The target is shikimate kinase from Actinomycetaceae.

Target sequence: MTIECVDTSVAGTVRDRESSGVPGLVLVGVSGAGKTAVGRAIASLTGMRLVETDDLVERQSGKSVAQLIIAGTGDVEQVRQECALRALGSAGAIVTVGASQIENEAVARRLQRLNDQGAAIVELYADVSEVARREGLNKPRSVGLGAPRAMLRLMIANLHEKYSEIANVLVDTRDKTVDEVSRTVIEQCKIALIL

Starting binder sequence: MDELDELLELLRQLLRVLNHFFPKSPDDDGDPDDFIKEFLEEIKDQIKIVMRIVNDDDDDEDEEDKEELREDAMKRLKDIIKELLKFA

Here is the predicted structure of the unmutated complex.
Amino acid sequence: MTIECVDTSVAGTVRDRESSGVPGLVLVGVSGAGKTAVGRAIASLTGMRLVETDDLVERQSGKSVAQLIIAGTGDVEQVRQECALRALGSAGAIVTVGASQIENEAVARRLQRLNDQGAAIVELYADVSEVARREGLNKPRSVGLGAPRAMLRLMIANLHEKYSEIANVLVDTRDKTVDEVSRTVIEQCKIALIL
Amino acid sequence: MDELDELLELLRQLLRVLNHFFPKSPDDDGDPDDFIKEFLEEIKDQIKIVMRIVNDDDDDEDEEDKEELREDAMKRLKDIIKELLKFA
């Protein structure tokens, strides 16, 4: 028997969000905050489908977001916007959104609408020290000149300010493992675990 | 002139990345954010380091030391681009 599990009684909170036609969970946050790792861990613990916006971009264009930006060919912002809006329509899924996409007006408006509808929109927070450590930016020969920490700090603060306007759950990832963060998200968003 | 060509390509990539994060608004009154000013100053300093090393004609310096310094400066510019792209 092939069953669409959207309306089962497995998870009341997840089922409620699925009934409203929204994702089960949206993860936002800066790079290095752990969106992909946490999304994968939550998918493993809950059975939820994981939809990553950046993967959709890569499948559609054949290039990563970074490659598209560096090449400067095509309309990278249009492709990213289309993929984000498509991902954010994935009812019941875990959706990850690219770090800078909160700057896109259409994406920000969709996230605000999802917040108004009661969707779980979680910001994974990290500061410049955690991002640098997790992304390997503290290499011995990049001290000072190759890693403009004041600039990164300002970029992180600006993005965090914008996320705080649309996210309804904040999870601080500093000094926490992926498993600890994932379980905190599950608990705060009342997501059912698989048994 | 391979050195100059490589620098020019890195600068083109950097400009594309900057335009991605800080596109000009039609109503921009020309008063840039302090964030943008600080960022541009950092970029200016990296460019000066590369240009000084590429154009250094001090014949008293060890060629191995000059090559290492040049490679370090080019790597720093590449690292800046890579770090910015983490926020895409």
């Amino acid at each position: 028997m092939t069953i669409e599990c959207v309306d089962t009684s497995v998870a009341g909170t997840v089922r409620d969000r699925e009934s409203s036609g929204v994702p089960g969970l949206v993860l936002v946050g800066v790079s290095g905050a752990g969106k992909t790792a946490v999304g994968r861990a939550i998918a493993s613990l809950t059975g939820m489908r994981l939809v990553e916006t950046d993967d959709l971009v890569e499948r559609q264009s054949g290039k990563s977001v970074a490659q598209l930006i560096i090449a400067g060919t095509g309309d990278v912002e249009q492709v990213r916007q289309e993929c984000a809006l498509r991902a954010l329509g994935s009812a019941g899924a875990i959706v990850t959104v690219g770090a800078s996409q909160i700057e896109n007006e259409a994406v920000a408006r969709r996230l605000q609408r999802l917040n108004d509808q009661g969707a779980a929109i979680v910001e994974l927070y990290a500061d410049v020290s955690e991002v640098a450590r997790r992304e390997g930016l503290n290499k011995p020969r990049s001290v000072g000149l190759g890693a403009p920490r004041a600039m990164l700090r300002l970029m992180i603060a600006n993005l965090h300010e914008k996320y705080s306007e649309i996210a309804n759950v904040l999870v601080d990832t500093r000094d926490k493992t992926v498993d600890e963060v994932s379980r905190t998200v599950i608990e705060q968003c009342k997501i059912a675990l698989i048994l | 002139m391979d050195e100059l060509d490589e620098l020019l390509e890195l600068l083109r990539q950097l400009l594309r990345v900057l335009n991605h994060f800080f596109p000009k608004s039609p109503d921009d009154d020309g008063d840039p954010d302090d964030f943008i000013k600080e960022f541009l100053e950092e970029i200016k300093d990296q460019i000066k380091i590369v240009m000084r090393i590429v154009n250094d004609d001090d014949d008293d310096e060890d060629e191995e030391d000059k090559e290492e310094l040049r490679e370090d400066a080019m790597k720093r510019l590449k690292d800046i681009i890579k770090e910015l792209l983490k926020f895409a």

All complexes described here are computer models, and every binding outcome is predicted from them rather than measured.

## Design 1: Helices 2 and 3

F39R+E83L+L85I underperforms the starting binder in silico. Originally, F39 rests on target M151, E83 on target L137 and A147, and L85 on target A66, I69 and I70. The variant cannot be placed reliably, so its contacts are unknown. A charge beside methionine may be unfavorable, but no replacement is isolated.

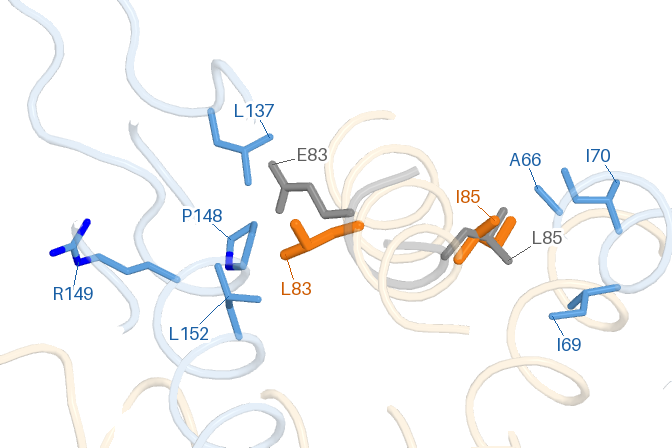
E83L and L85I are shown with target A66, I69, I70, L137 and P148, with old side chains gray, new ones orange and target residues blue. Here and below, any dashes link polar atoms that lie close in one sampled model; the discussion ignores those that don't recur across predictions.

## Design 2: The C-terminus

A88L alone gives a poorer predicted binder. The terminal alanine forms a backbone hydrogen bond with target A99, whereas the leucine variant has no dependable binding mode. A small side chain may make this end easier to seat.

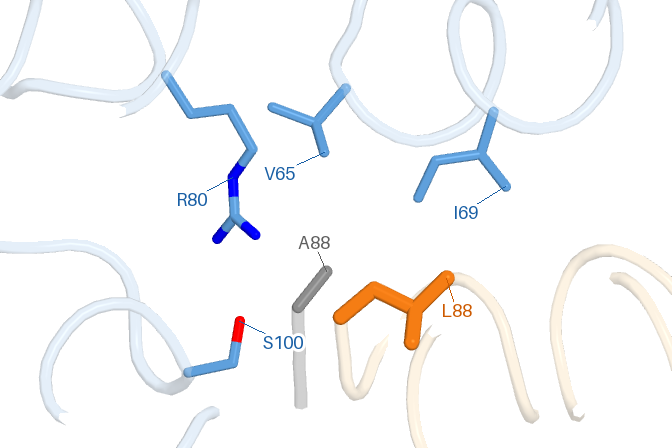
A88L is shown with target V65, I69, R80 and S100.

## Design 3: Positions 17, 78 and 88

With V17I+K78Y+A88L, the modelled interface deteriorates. V17 lies against target I69, while K78 has no lasting partner. Placement again becomes uncertain, and A88L, already unfavorable alone, could account for this.

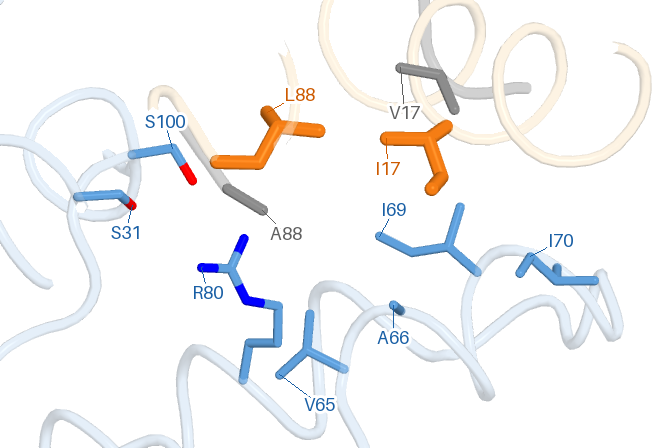
A88L and V17I are shown with target A66, I69, I70 and S100.

## Design 4: Helix 2

F35Y+E38Y+F39L is inferior by the score and yields no trustworthy complex. In the starting binder, still the running best, F35 covers target M151 and L154, E38 grazes L154, and F39 meets M151. Adding hydroxyl groups and removing the ring at 39 may disturb this nonpolar patch.

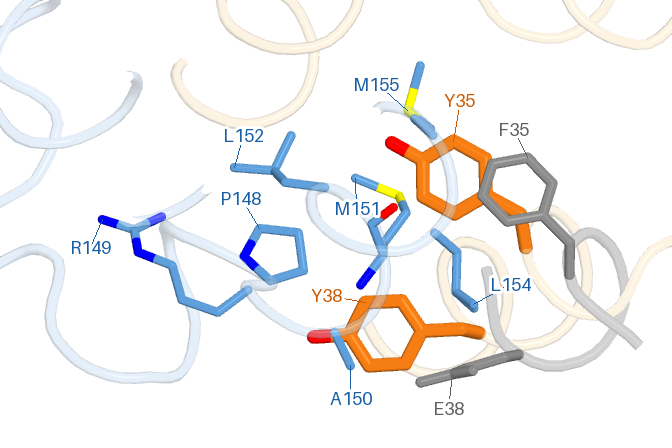
F35Y and E38Y, superimposed on the earlier pose, are shown with target M151, L154 and M155.

## Design 5: Positions 17, 83 and 87

V17I+E83M+F87Q outperforms the starting binder in silico and becomes the running best. M83 exchanges the glutamate's contacts with target L137 and A147 for V143, P148 and L152, a nonpolar setting that plausibly suits methionine. Q87 gives up the phenylalanine's contacts with target V30 and I156, but retains L152 and M155 and hydrogen-bonds to the S31 backbone. I17 only brushes target I69. The individual contributions cannot be separated.

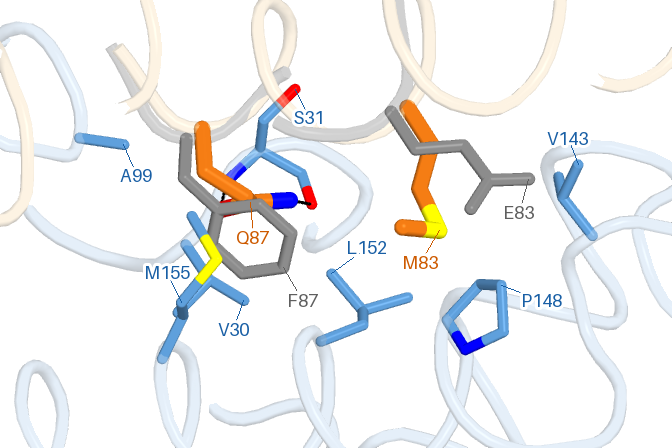
F87Q and E83M are shown with target S31, V143, P148, L152 and M155.

## Design 6: A loop and helix 2

The modelled interface improves with D27K+E42F, and both replacements are carried forward. Loop position 27 stays clear of the target before and after. E42 meets only target P148, while F42 also reaches A147. An aromatic ring against proline is the likelier explanation, although the charge reversal at 27 may contribute.

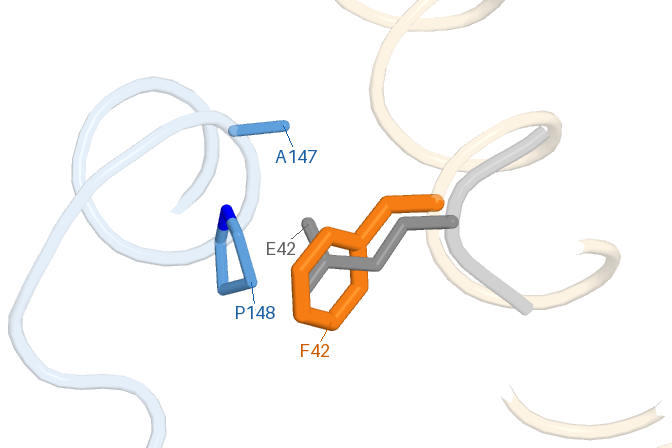
E42F is shown with target A147 and P148.

## Design 7: Position 84

L84A makes a far poorer predicted binder than the running best. The leucine in helix 3 sits against target M155, and with alanine no reliable complex emerges. This isolated replacement suggests that nonpolar bulk is needed here, to fill the interface or support the binder's own fold.

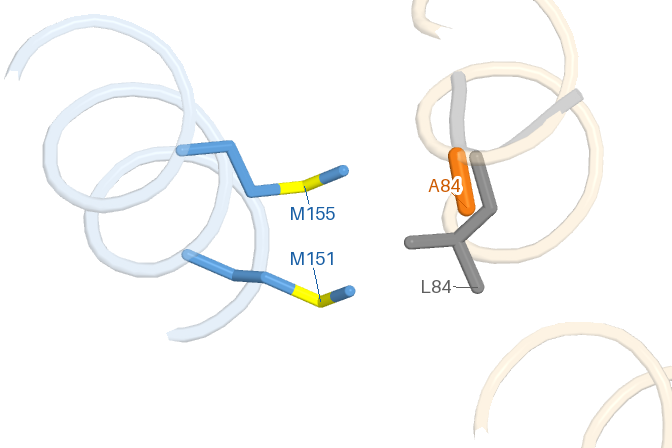
L84A is shown with target M151 and M155.

## Design 8: Positions 12, 76 and 80

R12W+R76L+I80M underperforms in silico. W12 loses the arginine's hydrogen bond to the backbone of target I70. Binder positions 76 and 80 both leave target V143, with L76 moving to R141 and L145, and M80 to L137, P148 and M151. The whole binder shifts, and the new packing apparently fails to repay what is lost.

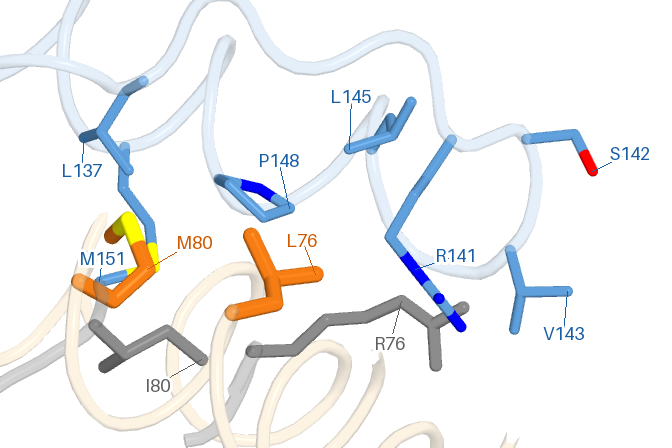
R76L and I80M are shown with target L137, R141, V143, L145, P148 and M151.

## Design 9: Positions 13 and 87

The modelled interface deteriorates sharply with Q13L+Q87N. L13 still touches target I70, and N87 keeps its contacts with target S31 and M155. Nearby, binder K82 and K86 lose hydrogen bonds to target E135 and S31, respectively. The shorter amide may displace the end of helix 3, but the contacts hardly explain so large a decline.

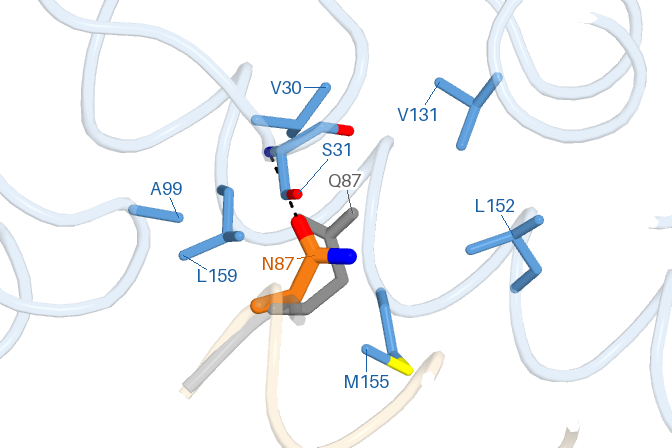
Q87N is shown with target V30, S31, L152 and M155.

## Design 10: Positions 20, 75 and 88

Against the running best, H20V+K75D+A88L is inferior by the score. V20 preserves the contact with target I69, while D75 loses the lysine's faint contacts with target R141 and S142. L88 reaches target V65, A66 and I69, so a leucine can fit here. Its extra packing brings no net benefit, in a model that also loses the salt bridge from binder E68 to target R141.

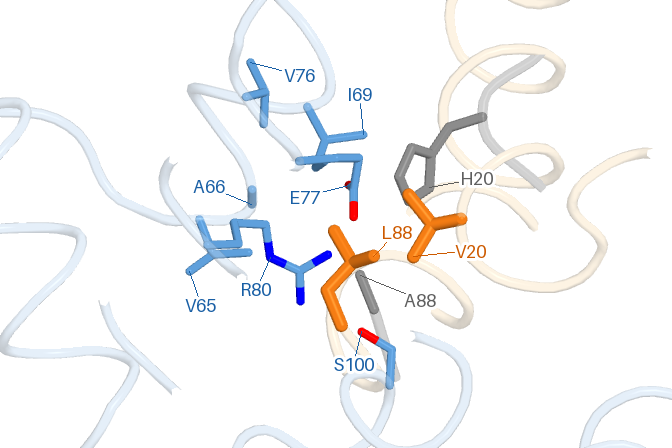
A88L and H20V are shown with target V65, A66, I69, R80 and S100.

## Design 11: Positions 42, 72 and 82

A poorer predicted binder results from F42E+D72E+K82M. E42 keeps target P148 but loses A147, E72 forfeits the aspartate's salt bridge to target R141, and M82 lacks the lysine's hydrogen bond to the target E135 backbone. The outcome is consistent with a preference for phenylalanine at 42, though the polar losses could equally be responsible.

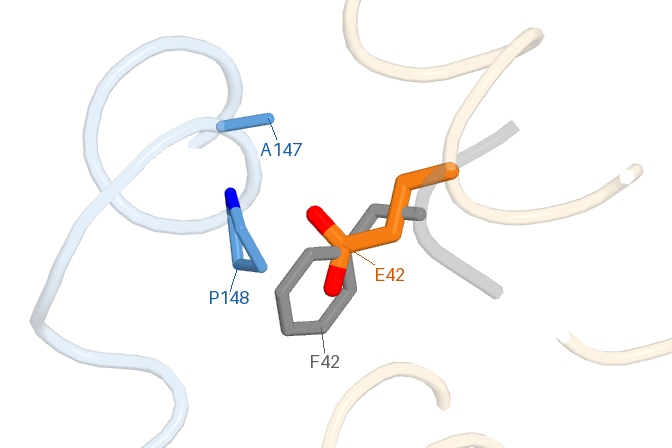
F42E is shown with target A147 and P148.

## Design 12: Positions 20, 76 and 79

H20D+R76K+D79L underperforms by a wide margin in silico. In the running best, H20 adjoins target I69, R76 lies along target V143, and D79 touches target L137 and V143 while hydrogen-bonding to S142. The variant has no credible placement. An acid beside I69 may be costly, but the cause remains unresolved.

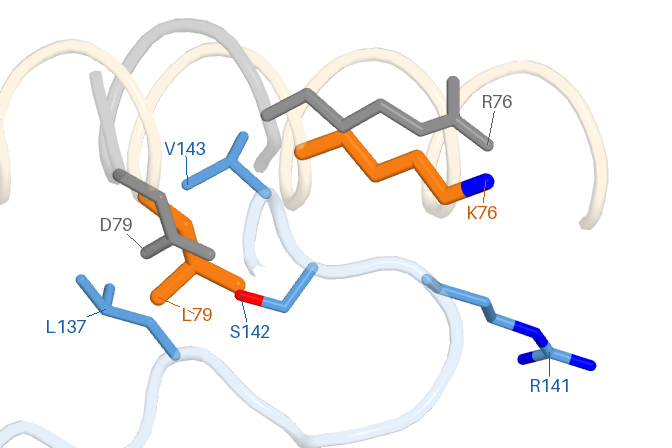
R76K and D79L, superimposed on the earlier pose, are shown with target L137, S142 and V143.

## Design 13: Positions 21, 22 and 86

F21L+F22R+K86M weakens the modelled interface. L21 scarcely reaches target M155, which the phenylalanine covers, and R22 abandons target M151. M86 keeps the backbone bond to target S31 and adds contact with V131, but cannot form the salt bridge to E135. Both aromatic packing and charge pairing are reduced, and either could matter.

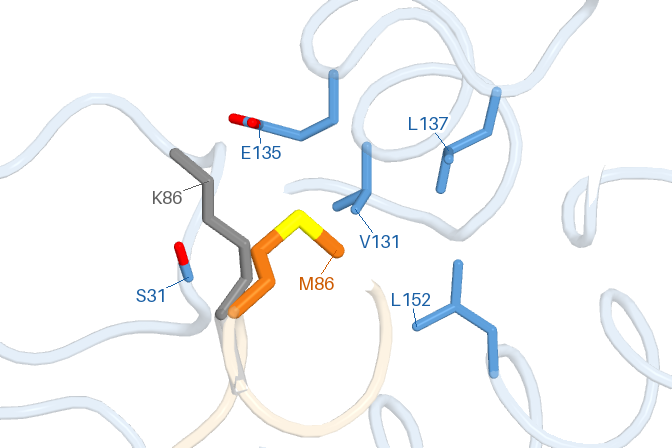
K86M is shown with target S31, V131 and E135.

## Design 14: Positions 20, 79 and 88

H20T+D79V+A88L is far inferior by the score. It alters the residues facing target I69, S142 and R80, respectively, and its binding mode is too uncertain to interpret. Valine cannot reproduce the aspartate's side-chain hydrogen bonding, but the other replacements confound that explanation.

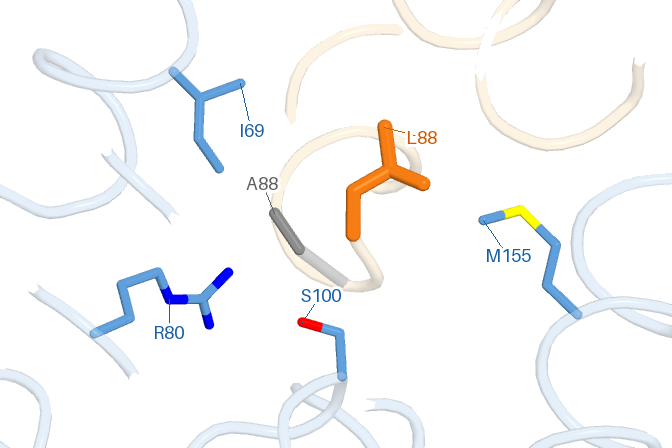
A88L is shown with target I69, R80 and S100.

## Design 15: Position 38

E38L alone produces a better predicted binder, which becomes the running best. The glutamate in helix 2 only skims target A147, whereas leucine settles against A150 and M151. Binder F35 also gains contact with target M151, while binder F22 and I36 lose it. Exchanging a charge for an aliphatic side chain probably suits this hydrophobic surface.

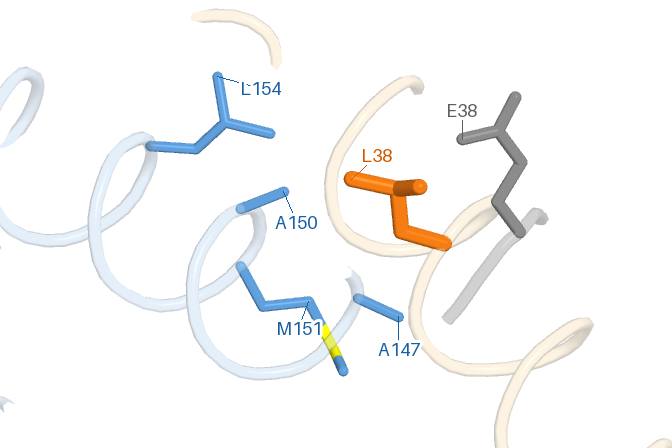
E38L is shown with target A147, A150, M151 and L154.

## Design 16: Positions 86 and 88

With K86H+A88L, the modelled interface deteriorates greatly. H86 hydrogen-bonds to target E135, but the salt bridge disappears, as expected for a mostly neutral side chain. L88 adds packing against target V65 and I69, while binder R12 and R16 lose hydrogen bonds to the backbone of target I70 and A71, respectively. The terminal leucine may gain local contact at the expense of helix 1.

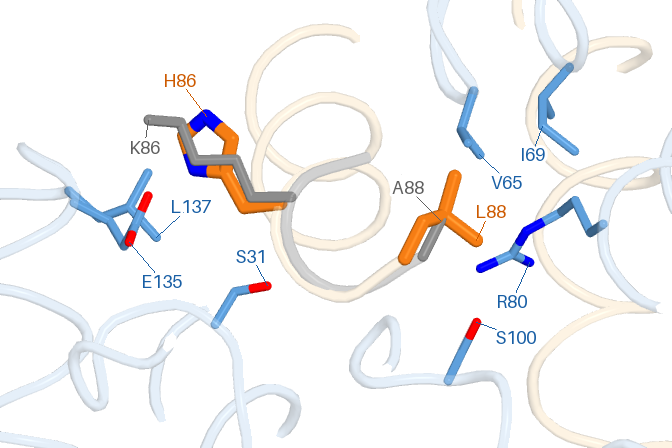
A88L and K86H are shown with target S31, V65, I69 and E135.

## Design 17: Positions 16, 79 and 80

R16Q+D79I+I80F outperforms the running best in silico and succeeds it. Q16 trades hydrogen bonds to the backbone of target I70 and A71 for packing against I70. D79 has no persistent partner by this stage, whereas I79 reaches target L145. F80 retains target P148 and M151, and binder R76 gains target G144 and L145. Better nonpolar coverage of this stretch may underlie the gain.

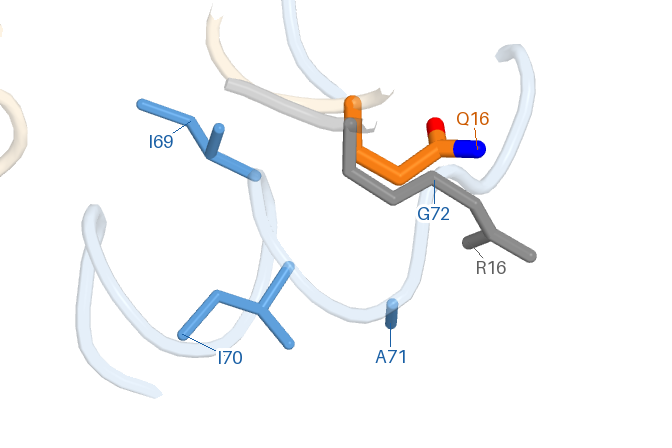
R16Q is shown with target I70, A71 and G72.

## Design 18: Positions 66 and 80

K66L+F80T is superior by the score, and both replacements are kept. Binder position 66 remains outside the interface. T80 holds target P148 but releases M151, while binder D72 and K75 gain target V143 and I79 gains target L137. The smaller residue may let helix 3 settle differently, though an indirect effect of L66 is also possible.

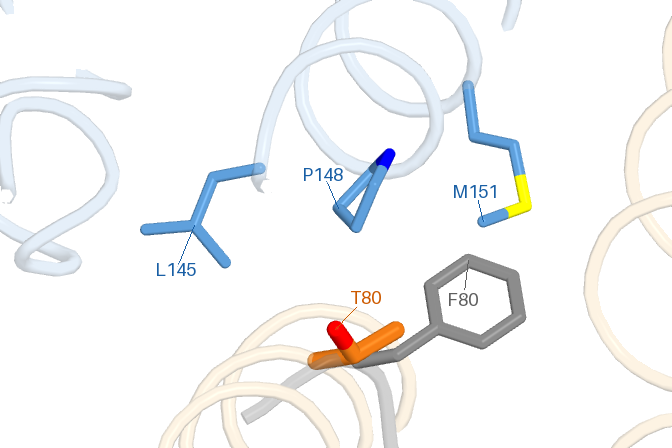
F80T is shown with target L145, P148 and M151.

## What the predictions favor

Design 18 is the best overall, a far better predicted binder than the starting sequence, with a confidently modelled interface. It carries R16Q+V17I+D27K+E38L+E42F+K66L+D79I+I80T+E83M+F87Q.

Final binder sequence: MDELDELLELLRQLLQILNHFFPKSPKDDGDPDDFIKLFLEFIKDQIKIVMRIVNDDDDDEDEEDLEELREDAMKRLKITIKMLLKQA

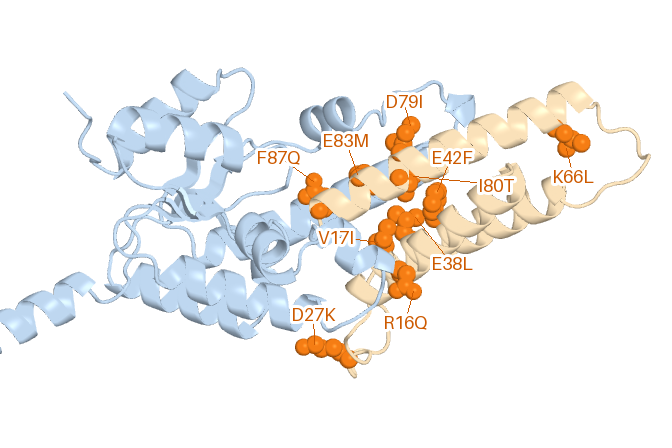
The final complex is shown with the target pale blue, the binder pale orange and side chains that differ from the start as orange spheres.

The predictions favor hydrophobic coverage of the target surface from P148 to M155, supplied by binder F21, F35, L38, F39, F42, M83 and L84. Leucines at 38 and 84 have the most direct support, since each position is tested alone. Binder R76 and I79 cover the target stretch around L145, while position 80 needs no large side chain. Around target I69 and I70, binder L85, Q13, Q16 and H20 provide packing, and R12 bonds to the backbone.

At the C-terminus, the models favor lysine at 86 to pair with target E135, glutamine at 87 to reach target S31, and alanine at 88, whose backbone bonds to target R80 and S100. They argue against shortening L84 or placing leucine at 88 and, less directly because other replacements accompany them, against replacing H20 or K86 or putting charges at 22, 39 or 42.